The surface that this binder covered lay where a helix of the target ran out into a loop and then a strand, with a second helix alongside. It offered a mixture of nonpolar side chains, polar side chains and exposed backbone. The target was a stress-response A/B barrel domain-containing protein from Dictyostelia, and the binder was a nanobody. All structures and changes in binding here were computed, not measured.

Target sequence: MSEQSLEHILFMQIKEDTSDTDIKRLTDCMEELKQLPGVLNISFGRNFSDRSGGYNWGYRVLFEKKSDLDFYGPHPIHEKLKAILNEVKSGPPLVCDYLVPKFPFNKY

Starting nanobody: QLQLVESGGGLVQPGGSLRLSCEASGSTSSILAMAWYRQAPGKQRELVAWILSSGYTIYADSVKGRFTISRDNAKNTVYLQMNSLRPEDTAIYYCAARTYRGGQYYLHWGKGTPVTVSS

Backbone model:
């Protein structure tokens, strides 16, 4: 098959006073989302670049194929993640979605 | 080394029920999610049901309302209760386990258990 993998990348604006407890709420959701079919990797971390543009956190999901979003997007844990993000965001995220050569599970 | 052993397959009439079991043994501490896939003759292997360590479930549209996946984490066992079986459910059913090791995800497969639905 020639189906491509999906990079789903967000640059986030998160309030500076966000507690470690709220960050843990986010990362707990992400750990569960890593178990979904077709999710090859999830990462979340502070942006330490001098050229951050005010986007202080990065978030990345690598999907084996674009259609794996059909399980991820409507999943109740993803809805919970979005609700927590709405509580702690200081502005809208930038979103970067693009296709890459396929990454089969067995190779990772 | 992780091993997955399925059981419970067989021949059943349309409308009947079967319960599949899959026991994981060996390096089971790295298991995150477990699943059932199936492969009918001449077709690609397809996801049937997927269950997270938290108990959340995902089903293929073709089996929703008829099949139920469950897991017993203490026994490292996943089950598939198949009700209202149809001839199109005929396939080899494979247990799968998703693991995370060394920063990477792996999907491990059992040998499969055949299910035939025929009148």
């Amino acid at each position: 098959m020639s189906e491509q993998s999906l990079e789903h990348i967000l640059f986030m604006q998160i309030k500076e006073d966000t507690s470690d407890t709220d960050i843990k709420r986010l990362t707990d959701c992400m750990e569960e989302l890593k178990q979904l079919p077709g999710v090859l990797n999830i990462s979340f971390g502070r942006n330490f670049s001098d050229r951050s543009g005010g986007y202080n956190w990065g978030y990345r999901v690598l999907f084996e194929k674009k259609s794996d979003l059909d399980f991820y997007g409507p999943h109740p844990i993803h809805e919970k993640l979005k609700a927590i993000l709405n509580e702690v965001k200081s502005g809208p995220p930038l979103v970067c979605d693009y296709l890459v050569p396929k990454f089969p599970f067995n190779k990772y | 080394q992780l091993q997955l052993v399925e059981s419970g397959g067989g021949l059943v009439q349309p409308g009947g029920s079967l319960r599949l079991s899959c026991e994981a043994s060996g390096s089971t501490s790295s298991i995150l999610a477990m699943a059932w896939y199936r492969q009918a003759p001449g077709k690609q292997r397809e996801l049937v049901a997927w269950i997270l360590s938290s108990g959340y479930t995902i089903y293929a549209d073709s089996v929703k309302g008829r099949f139920t996946i469950s897991r017993d984490n203490a026994k490292n066992t996943v089950y598939l209760q198949m009700n209202s079986l149809r001839p199109e459910d005929t396939a080899i059913y494979y247990c799968a386990a998703r693991t995370y090791r060394g920063g990477q995800y792996y999907l491990h497969w059992g040998k499969g258990t055949p299910v035939t639905v025929s009148s």

Residues were numbered sequentially along each chain, not by an antibody scheme. Each round mutated the working design, meaning the best nanobody so far, and was judged against it.

The first round changed leucine 32 to isoleucine in CDR1, and the variant ranked lower for predicted binding than the start. Leu32 had rested against the target's Gln35, whereas the variant could not be placed reliably on the target. Isoleucine branches closer to the backbone, but no contacts were available to show whether that mattered.

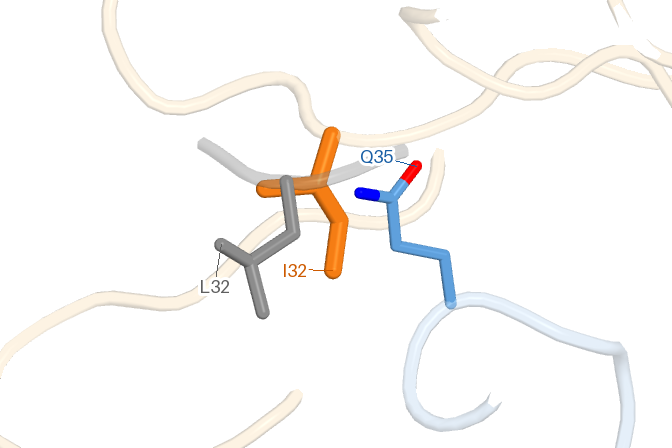
Leucine 32 to isoleucine beside the target's Gln35, with the old side chain in gray, the new one in orange and the target in blue. Throughout, dashed lines are the polar contacts of just the one model drawn; some don't hold up in repeat predictions, and the text doesn't count them.

Round two paired tyrosine 56 to aspartate with tyrosine 105 to isoleucine, and the variant was expected to bind less tightly. Tyr56 in CDR2 had lain against the target's Glu32, His75 and Ile77, and Tyr105 in CDR3 against its Lys34 and Leu40. With both rings gone, no dependable complex emerged, and neither mutation could be blamed separately.

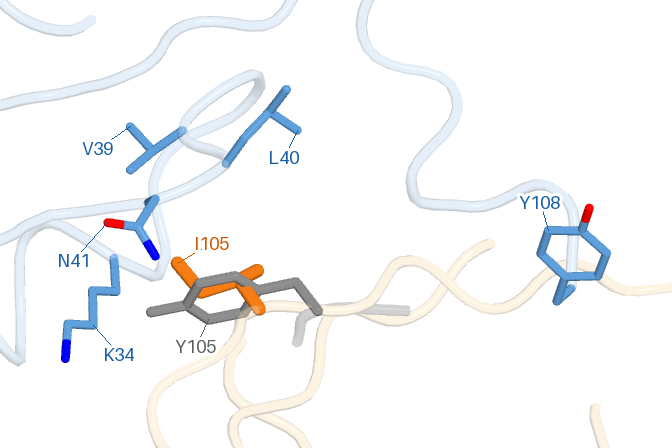
Tyrosine 105 to isoleucine, with the target's Lys34, Val39, Leu40 and Asn41.

With leucine 32 to isoleucine and arginine 98 to lysine in round three, the nanobody ended up binding better in the prediction. Ile32 touched the target's Gln35 as leucine had. In CDR3, Arg98 had hydrogen-bonded to the backbone of the target's Val39, while Lys98 reached that of Lys34 and Leu36 as well. The binder's Tyr106 lost contact with the target's Tyr108.

Since isoleucine alone had ranked lower, the gain pointed to lysine. Backbone carbonyls at the end of a helix often lack partners, and a compact ammonium group probably fitted among them better than arginine's broad, flat tip. Both mutations were carried forward.

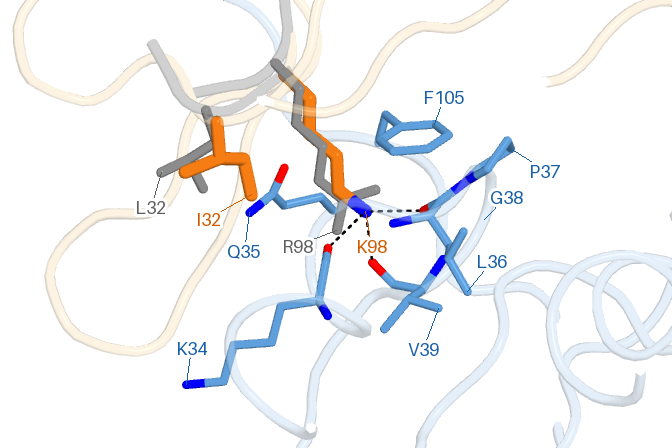
Arginine 98 to lysine and leucine 32 to isoleucine, with the target's stretch from Lys34 to Val39.

In round four, isoleucine 32 to phenylalanine made for a far worse predicted binder. Ile32 had leaned on the target's Gln35, but the variant found no convincing position. A rigid aromatic ring may have been too bulky so near the helix.

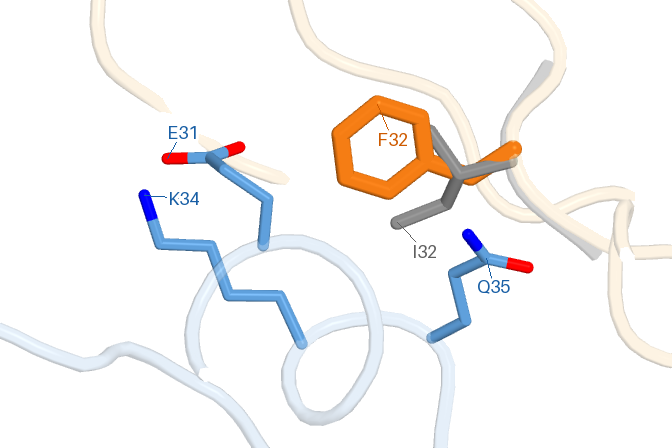
Isoleucine 32 to phenylalanine near the target's Glu31, Lys34 and Gln35.

After tyrosine 105 to threonine in round five, computed binding was better than that of the working design. Tyrosine had simply rested on the target's Leu40. Threonine kept that contact, hydrogen-bonded to the backbone of the target's Val39 and Leu40, and paired its own backbone with Leu40. Its short side chain, with a hydroxyl near the main chain, apparently let CDR3 settle against the strand. Elsewhere, the binder's Lys98 gained contact with the target's Gln35, while Leu52 and Ser54 of CDR2 let go of the target's Glu32. Thr105 was kept.

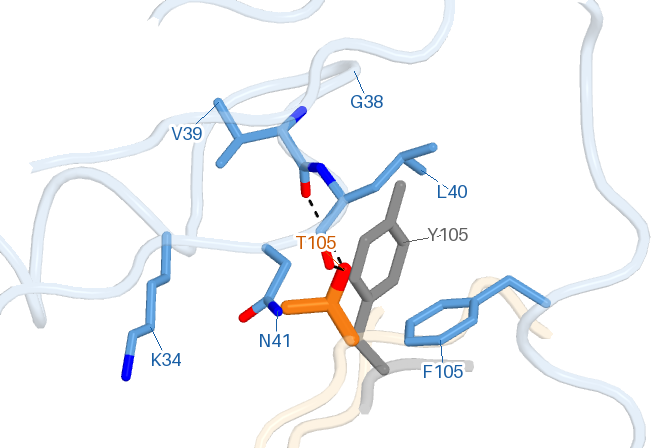
Tyrosine 105 to threonine beside the target's Gly38, Val39, Leu40 and Asn41.

Round six changed tryptophan 50 to glutamine in CDR2, and the variant ranked far below the working design for predicted binding. Trp50 had donated a hydrogen bond to the backbone of the target's Gln35 while covering its Leu36 and Pro37. The variant had no trustworthy placement. Glutamine can also donate a hydrogen bond, so the missing nonpolar face was the likelier problem.

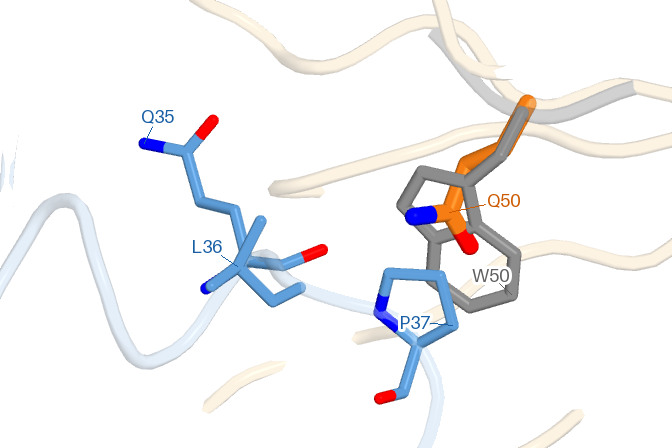
Tryptophan 50 to glutamine, overlaid on the earlier design's pose, with the target's Gln35, Leu36 and Pro37.

Round seven combined tryptophan 50 to leucine with isoleucine 58 to tryptophan, and the variant was predicted to hold the target less tightly. Leu50 lost the hydrogen bond and only grazed the target's Gln35, Leu36 and Pro37. Ile58 had touched the target's Pro37 and Phe71, but Trp58 reached only Phe71. The binder's Ser54 regained its bond to the target's Glu32, which seemingly did not make up for the poorer cover of Pro37.

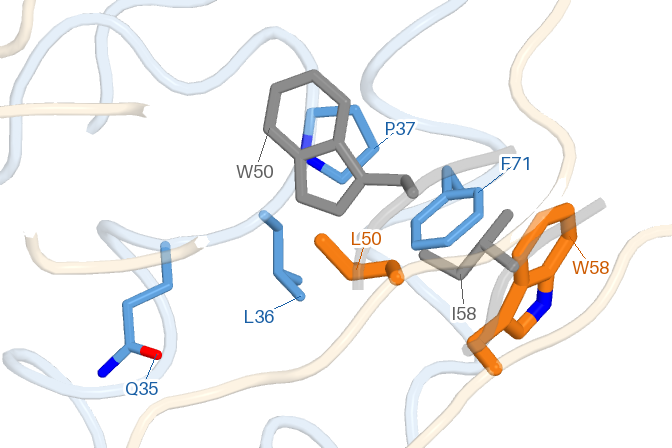
Tryptophan 50 to leucine and isoleucine 58 to tryptophan, with the target's Gln35, Leu36, Pro37 and Phe71.

As for arginine 101 to methionine in round eight, the modelled nanobody bound about as well as before. Arg101 in CDR3 had only brushed the target's Tyr108, and methionine made no lasting contact, so little seemed to depend on this charge. Arginine stayed.

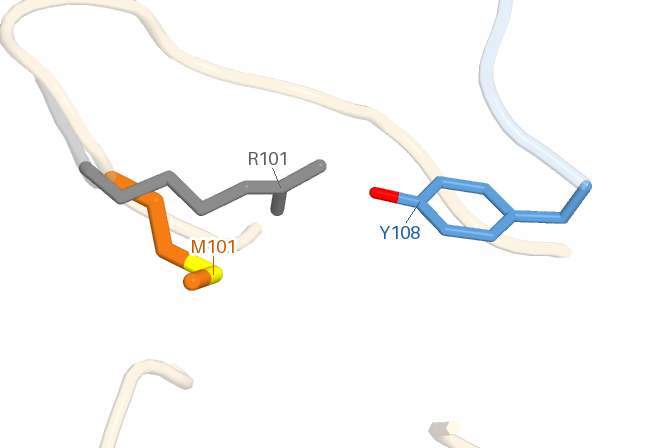
Arginine 101 to methionine near the target's Tyr108.

In round nine, tryptophan 50 to isoleucine with lysine 98 to alanine gave a much poorer binder by computation. The old side chains had both hydrogen-bonded to the target's backbone between Lys34 and Val39. Neither replacement could do so, and no reliable complex formed in the model, although the share of each mutation remained unknown.

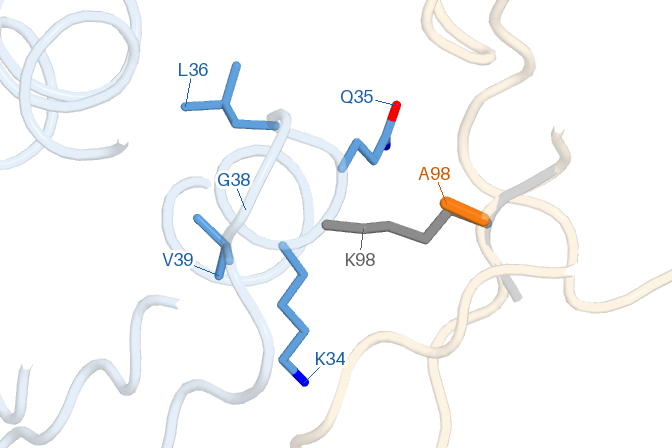
Lysine 98 to alanine, overlaid on the earlier design's pose, with the target's Lys34, Gln35, Leu36 and Val39.

Predicted binding after tyrosine 100 to leucine, in round ten, surpassed that of the working design. Tyr100 in CDR3 had both touched and hydrogen-bonded to the target's Lys34, and leucine kept only the packing. It may have suited the hydrocarbon stem of that lysine, but the contacts alone did not explain the gain. Leu100 joined the working design.

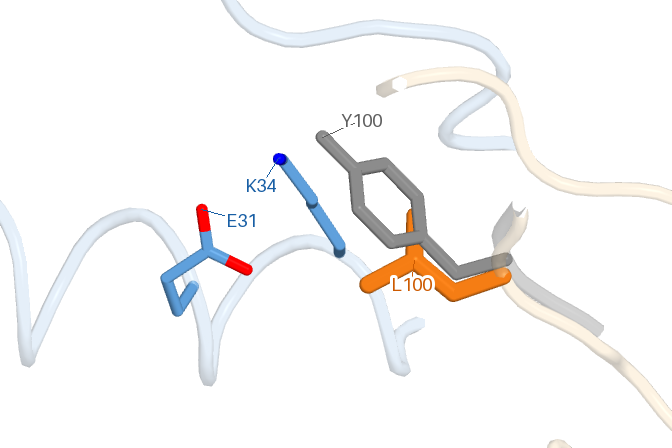
Tyrosine 100 to leucine beside the target's Glu31 and Lys34.

Round eleven changed leucine 52 to asparagine, and the variant ranked lower for computed binding. Leu52 had spanned the target's Gln35 and Leu36, whereas asparagine touched only Gln35. That glutamine also lost its packing with the binder's Ala33 and Lys98 and its bond to the backbone of the binder's Ser53. A polar amide was probably a poor neighbour for Leu36, loosening the surrounding fit.

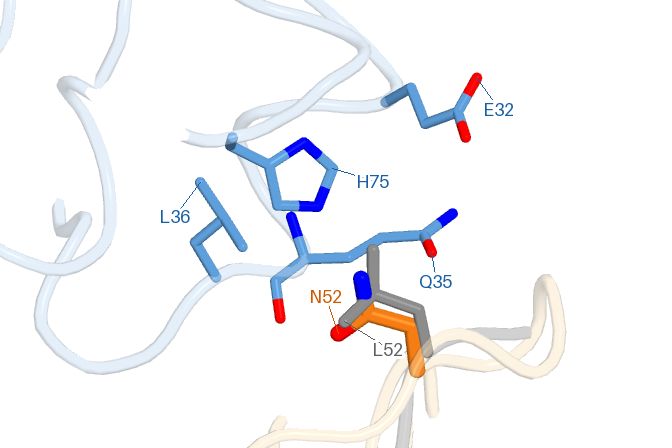
Leucine 52 to asparagine, with the target's Glu32, Gln35, Leu36 and His75.

Round twelve returned threonine 105 to tyrosine, and the variant was expected to bind far less tightly. The ring touched the target's Lys34, Leu40, Asn41 and Phe105, but threonine's hydrogen bonds to the backbone vanished. Although some packing appeared elsewhere, the binder's Ile32 and Leu100 came away from the target's Lys34. As in round five, bonding to the strand seemed worth more than broad contact by a large side chain.

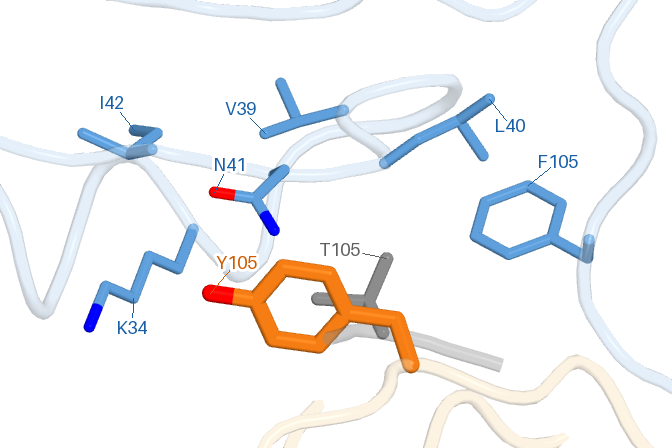
Threonine 105 to tyrosine, with the target's Lys34, Val39, Leu40, Asn41 and Phe105.

With tyrosine 106 to proline in round thirteen, the nanobody ended up binding far worse in the model. Tyr106 had made no persistent contact, and proline reached the target's Phe105. However, the binder's Lys98 traded its hydrogen bond to the target's Lys34 backbone for simple packing, and the binder's Leu100 lost Lys34 altogether. Proline restricts the main chain and may have bent CDR3 out of its favored shape.

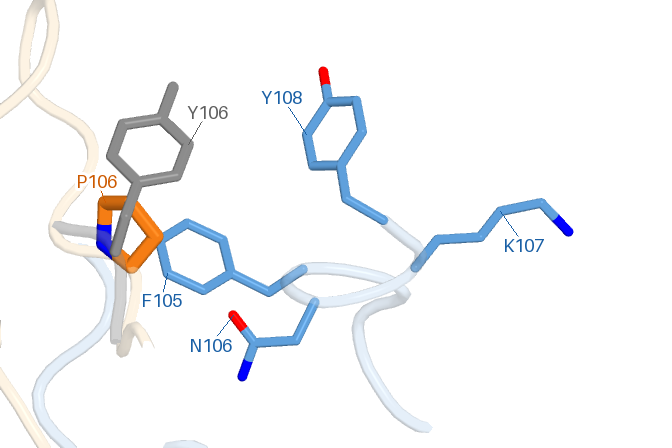
Tyrosine 106 to proline near the target's stretch from Phe105 to Tyr108.

In round fourteen, tyrosine 56 to asparagine made for an essentially unchanged binder in the prediction. The ring had lain against the target's His75 and Pro76, while asparagine merely skimmed His75, suggesting that this packing contributed little. The working design kept tyrosine.

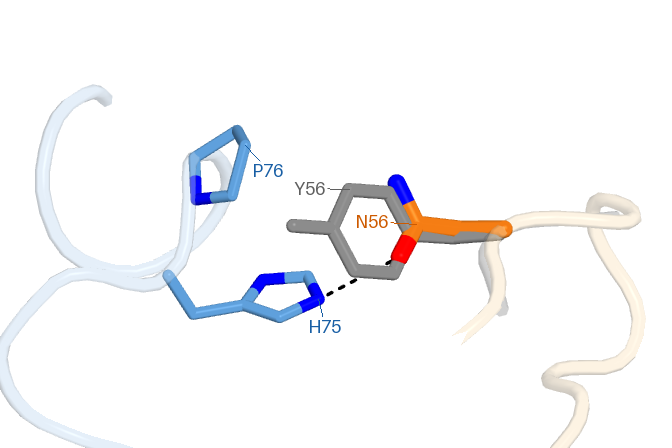
Tyrosine 56 to asparagine beside the target's His75 and Pro76.

After threonine 105 to arginine in round fifteen, modelled binding was far worse than that of the working design. The variant could not be positioned with any certainty. A long, charged side chain presumably could not reproduce threonine's close bonding to the target's Val39 and Leu40.

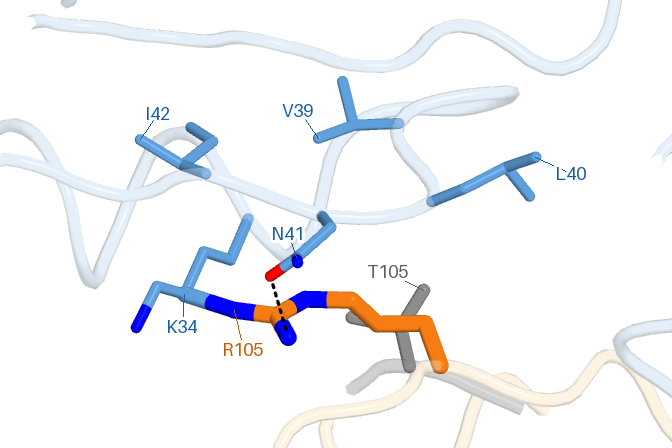
Threonine 105 to arginine, with the target's Lys34, Val39, Leu40 and Asn41.

Round sixteen joined isoleucine 32 to histidine with isoleucine 58 to tryptophan, and the variant ranked far lower for predicted binding. Ile32 had contacted the target's Lys34 and Gln35, and Ile58 its Pro37 and Phe71. No credible arrangement remained. Crowding by the rings would have been consistent with rounds four and seven, but neither of these mutations was tested alone.

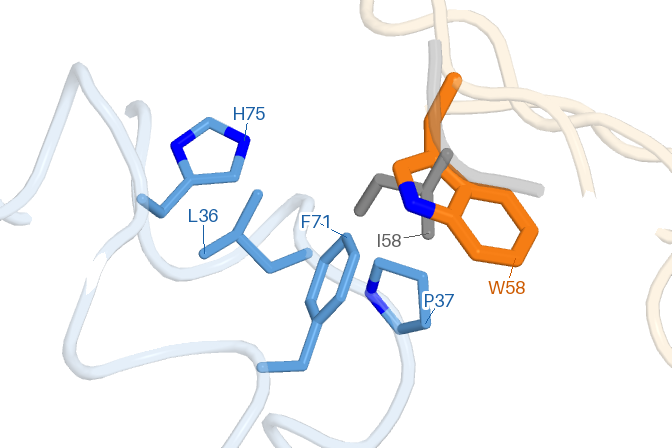
Isoleucine 58 to tryptophan, with the target's Leu36, Pro37, Phe71 and His75.

Round seventeen brought tryptophan 50 to asparagine and tyrosine 56 to leucine, and the variant was computed to bind much less tightly. Asn50 kept the bond to the target's Gln35 backbone and the contact with Pro37, but no longer packed against Gln35 or Leu36. Leu56 lost the target's Pro76 and hardly reached His75. Since position 56 had already tolerated losing its ring, suspicion fell on position 50, where a hydrogen bond without tryptophan's breadth seemed insufficient.

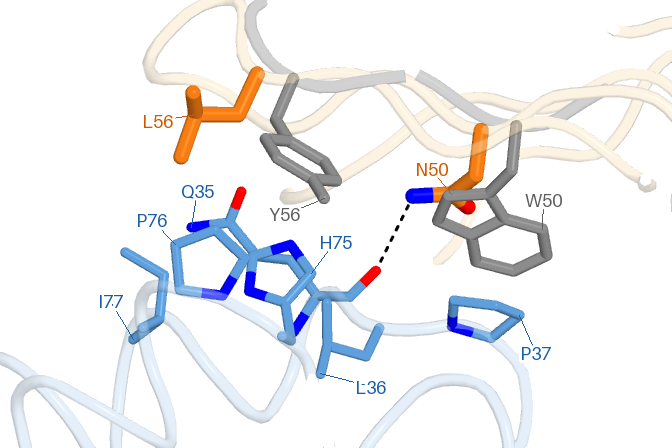
Tryptophan 50 to asparagine and tyrosine 56 to leucine, with the target's Gln35, Leu36, Pro37, His75 and Pro76.

As for isoleucine 32 to threonine with leucine 52 to asparagine, in round eighteen, predicted binding ended up far worse. The old side chains had together covered the target's Lys34, Gln35 and Leu36, and the more polar variant had no well-defined position. Asn52 had been unfavorable alone, so Thr32 probably deepened the loss.

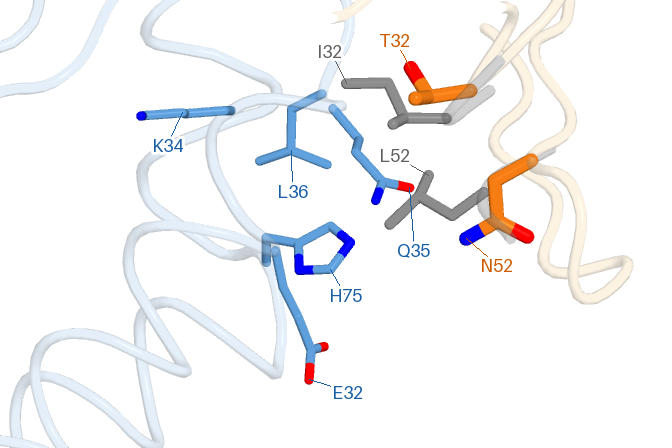
Leucine 52 to asparagine and isoleucine 32 to threonine, with the target's Lys34, Gln35 and Leu36.

In round nineteen, tyrosine 56 to threonine with leucine 107 to aspartate produced a far weaker predicted binder. Thr56 gave up the contacts with the target's His75 and Pro76. Leu107 in CDR3 had lacked a steady partner, but aspartate put a negative charge near the target's Glu64. Packing around the target's Lys34 and Gln35 also thinned. Charge repulsion was a plausible cause, though the pairing left it unproven.

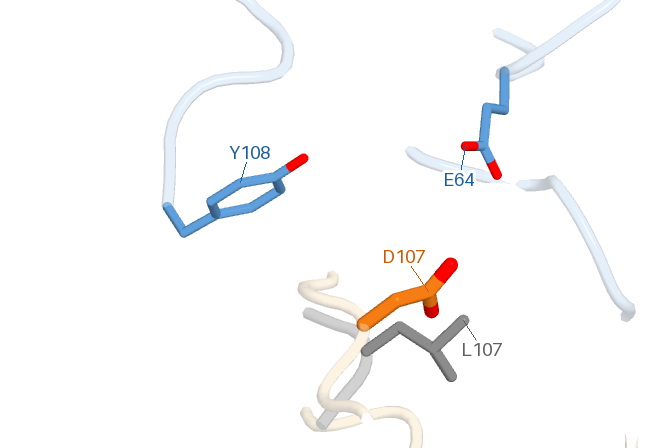
Leucine 107 to aspartate near the target's Glu64 and Tyr108.

The best design overall was therefore that of round ten, carrying leucine 32 to isoleucine, arginine 98 to lysine, tyrosine 100 to leucine and tyrosine 105 to threonine. It ranked far above the start for predicted binding, and its interface was modelled with moderate confidence.

Final nanobody: QLQLVESGGGLVQPGGSLRLSCEASGSTSSIIAMAWYRQAPGKQRELVAWILSSGYTIYADSVKGRFTISRDNAKNTVYLQMNSLRPEDTAIYYCAAKTLRGGQTYLHWGKGTPVTVSS

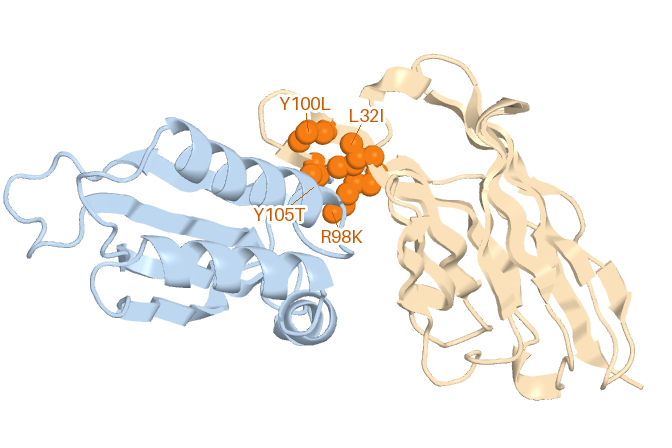
The final complex, with the target in pale blue, the binder in pale orange and the side chains that differ from the start as orange spheres.

The predictions favored a binder that hydrogen-bonded to the target's exposed backbone from Lys34 to Leu40. That meant lysine at binder position 98 for the helix end and loop, a small hydroxyl-bearing threonine at 105 for the strand, and tryptophan at 50 to combine a hydrogen bond with broad nonpolar cover. Around these, they favored medium-sized aliphatic side chains: Ile32 and Leu100 on the target's Lys34, Leu52 on its Gln35 and Leu36, and Ile58 on its Pro37 and Phe71, although isoleucine at 32 was never shown to beat leucine. Binder positions 56 and 101 appeared more forgiving. The predictions argued against rings at 32, smaller replacements at 50, a polar amide at 52, large side chains at 105, proline at 106 and, less certainly, tryptophan at 58 or a negative charge at 107 facing the target's Glu64.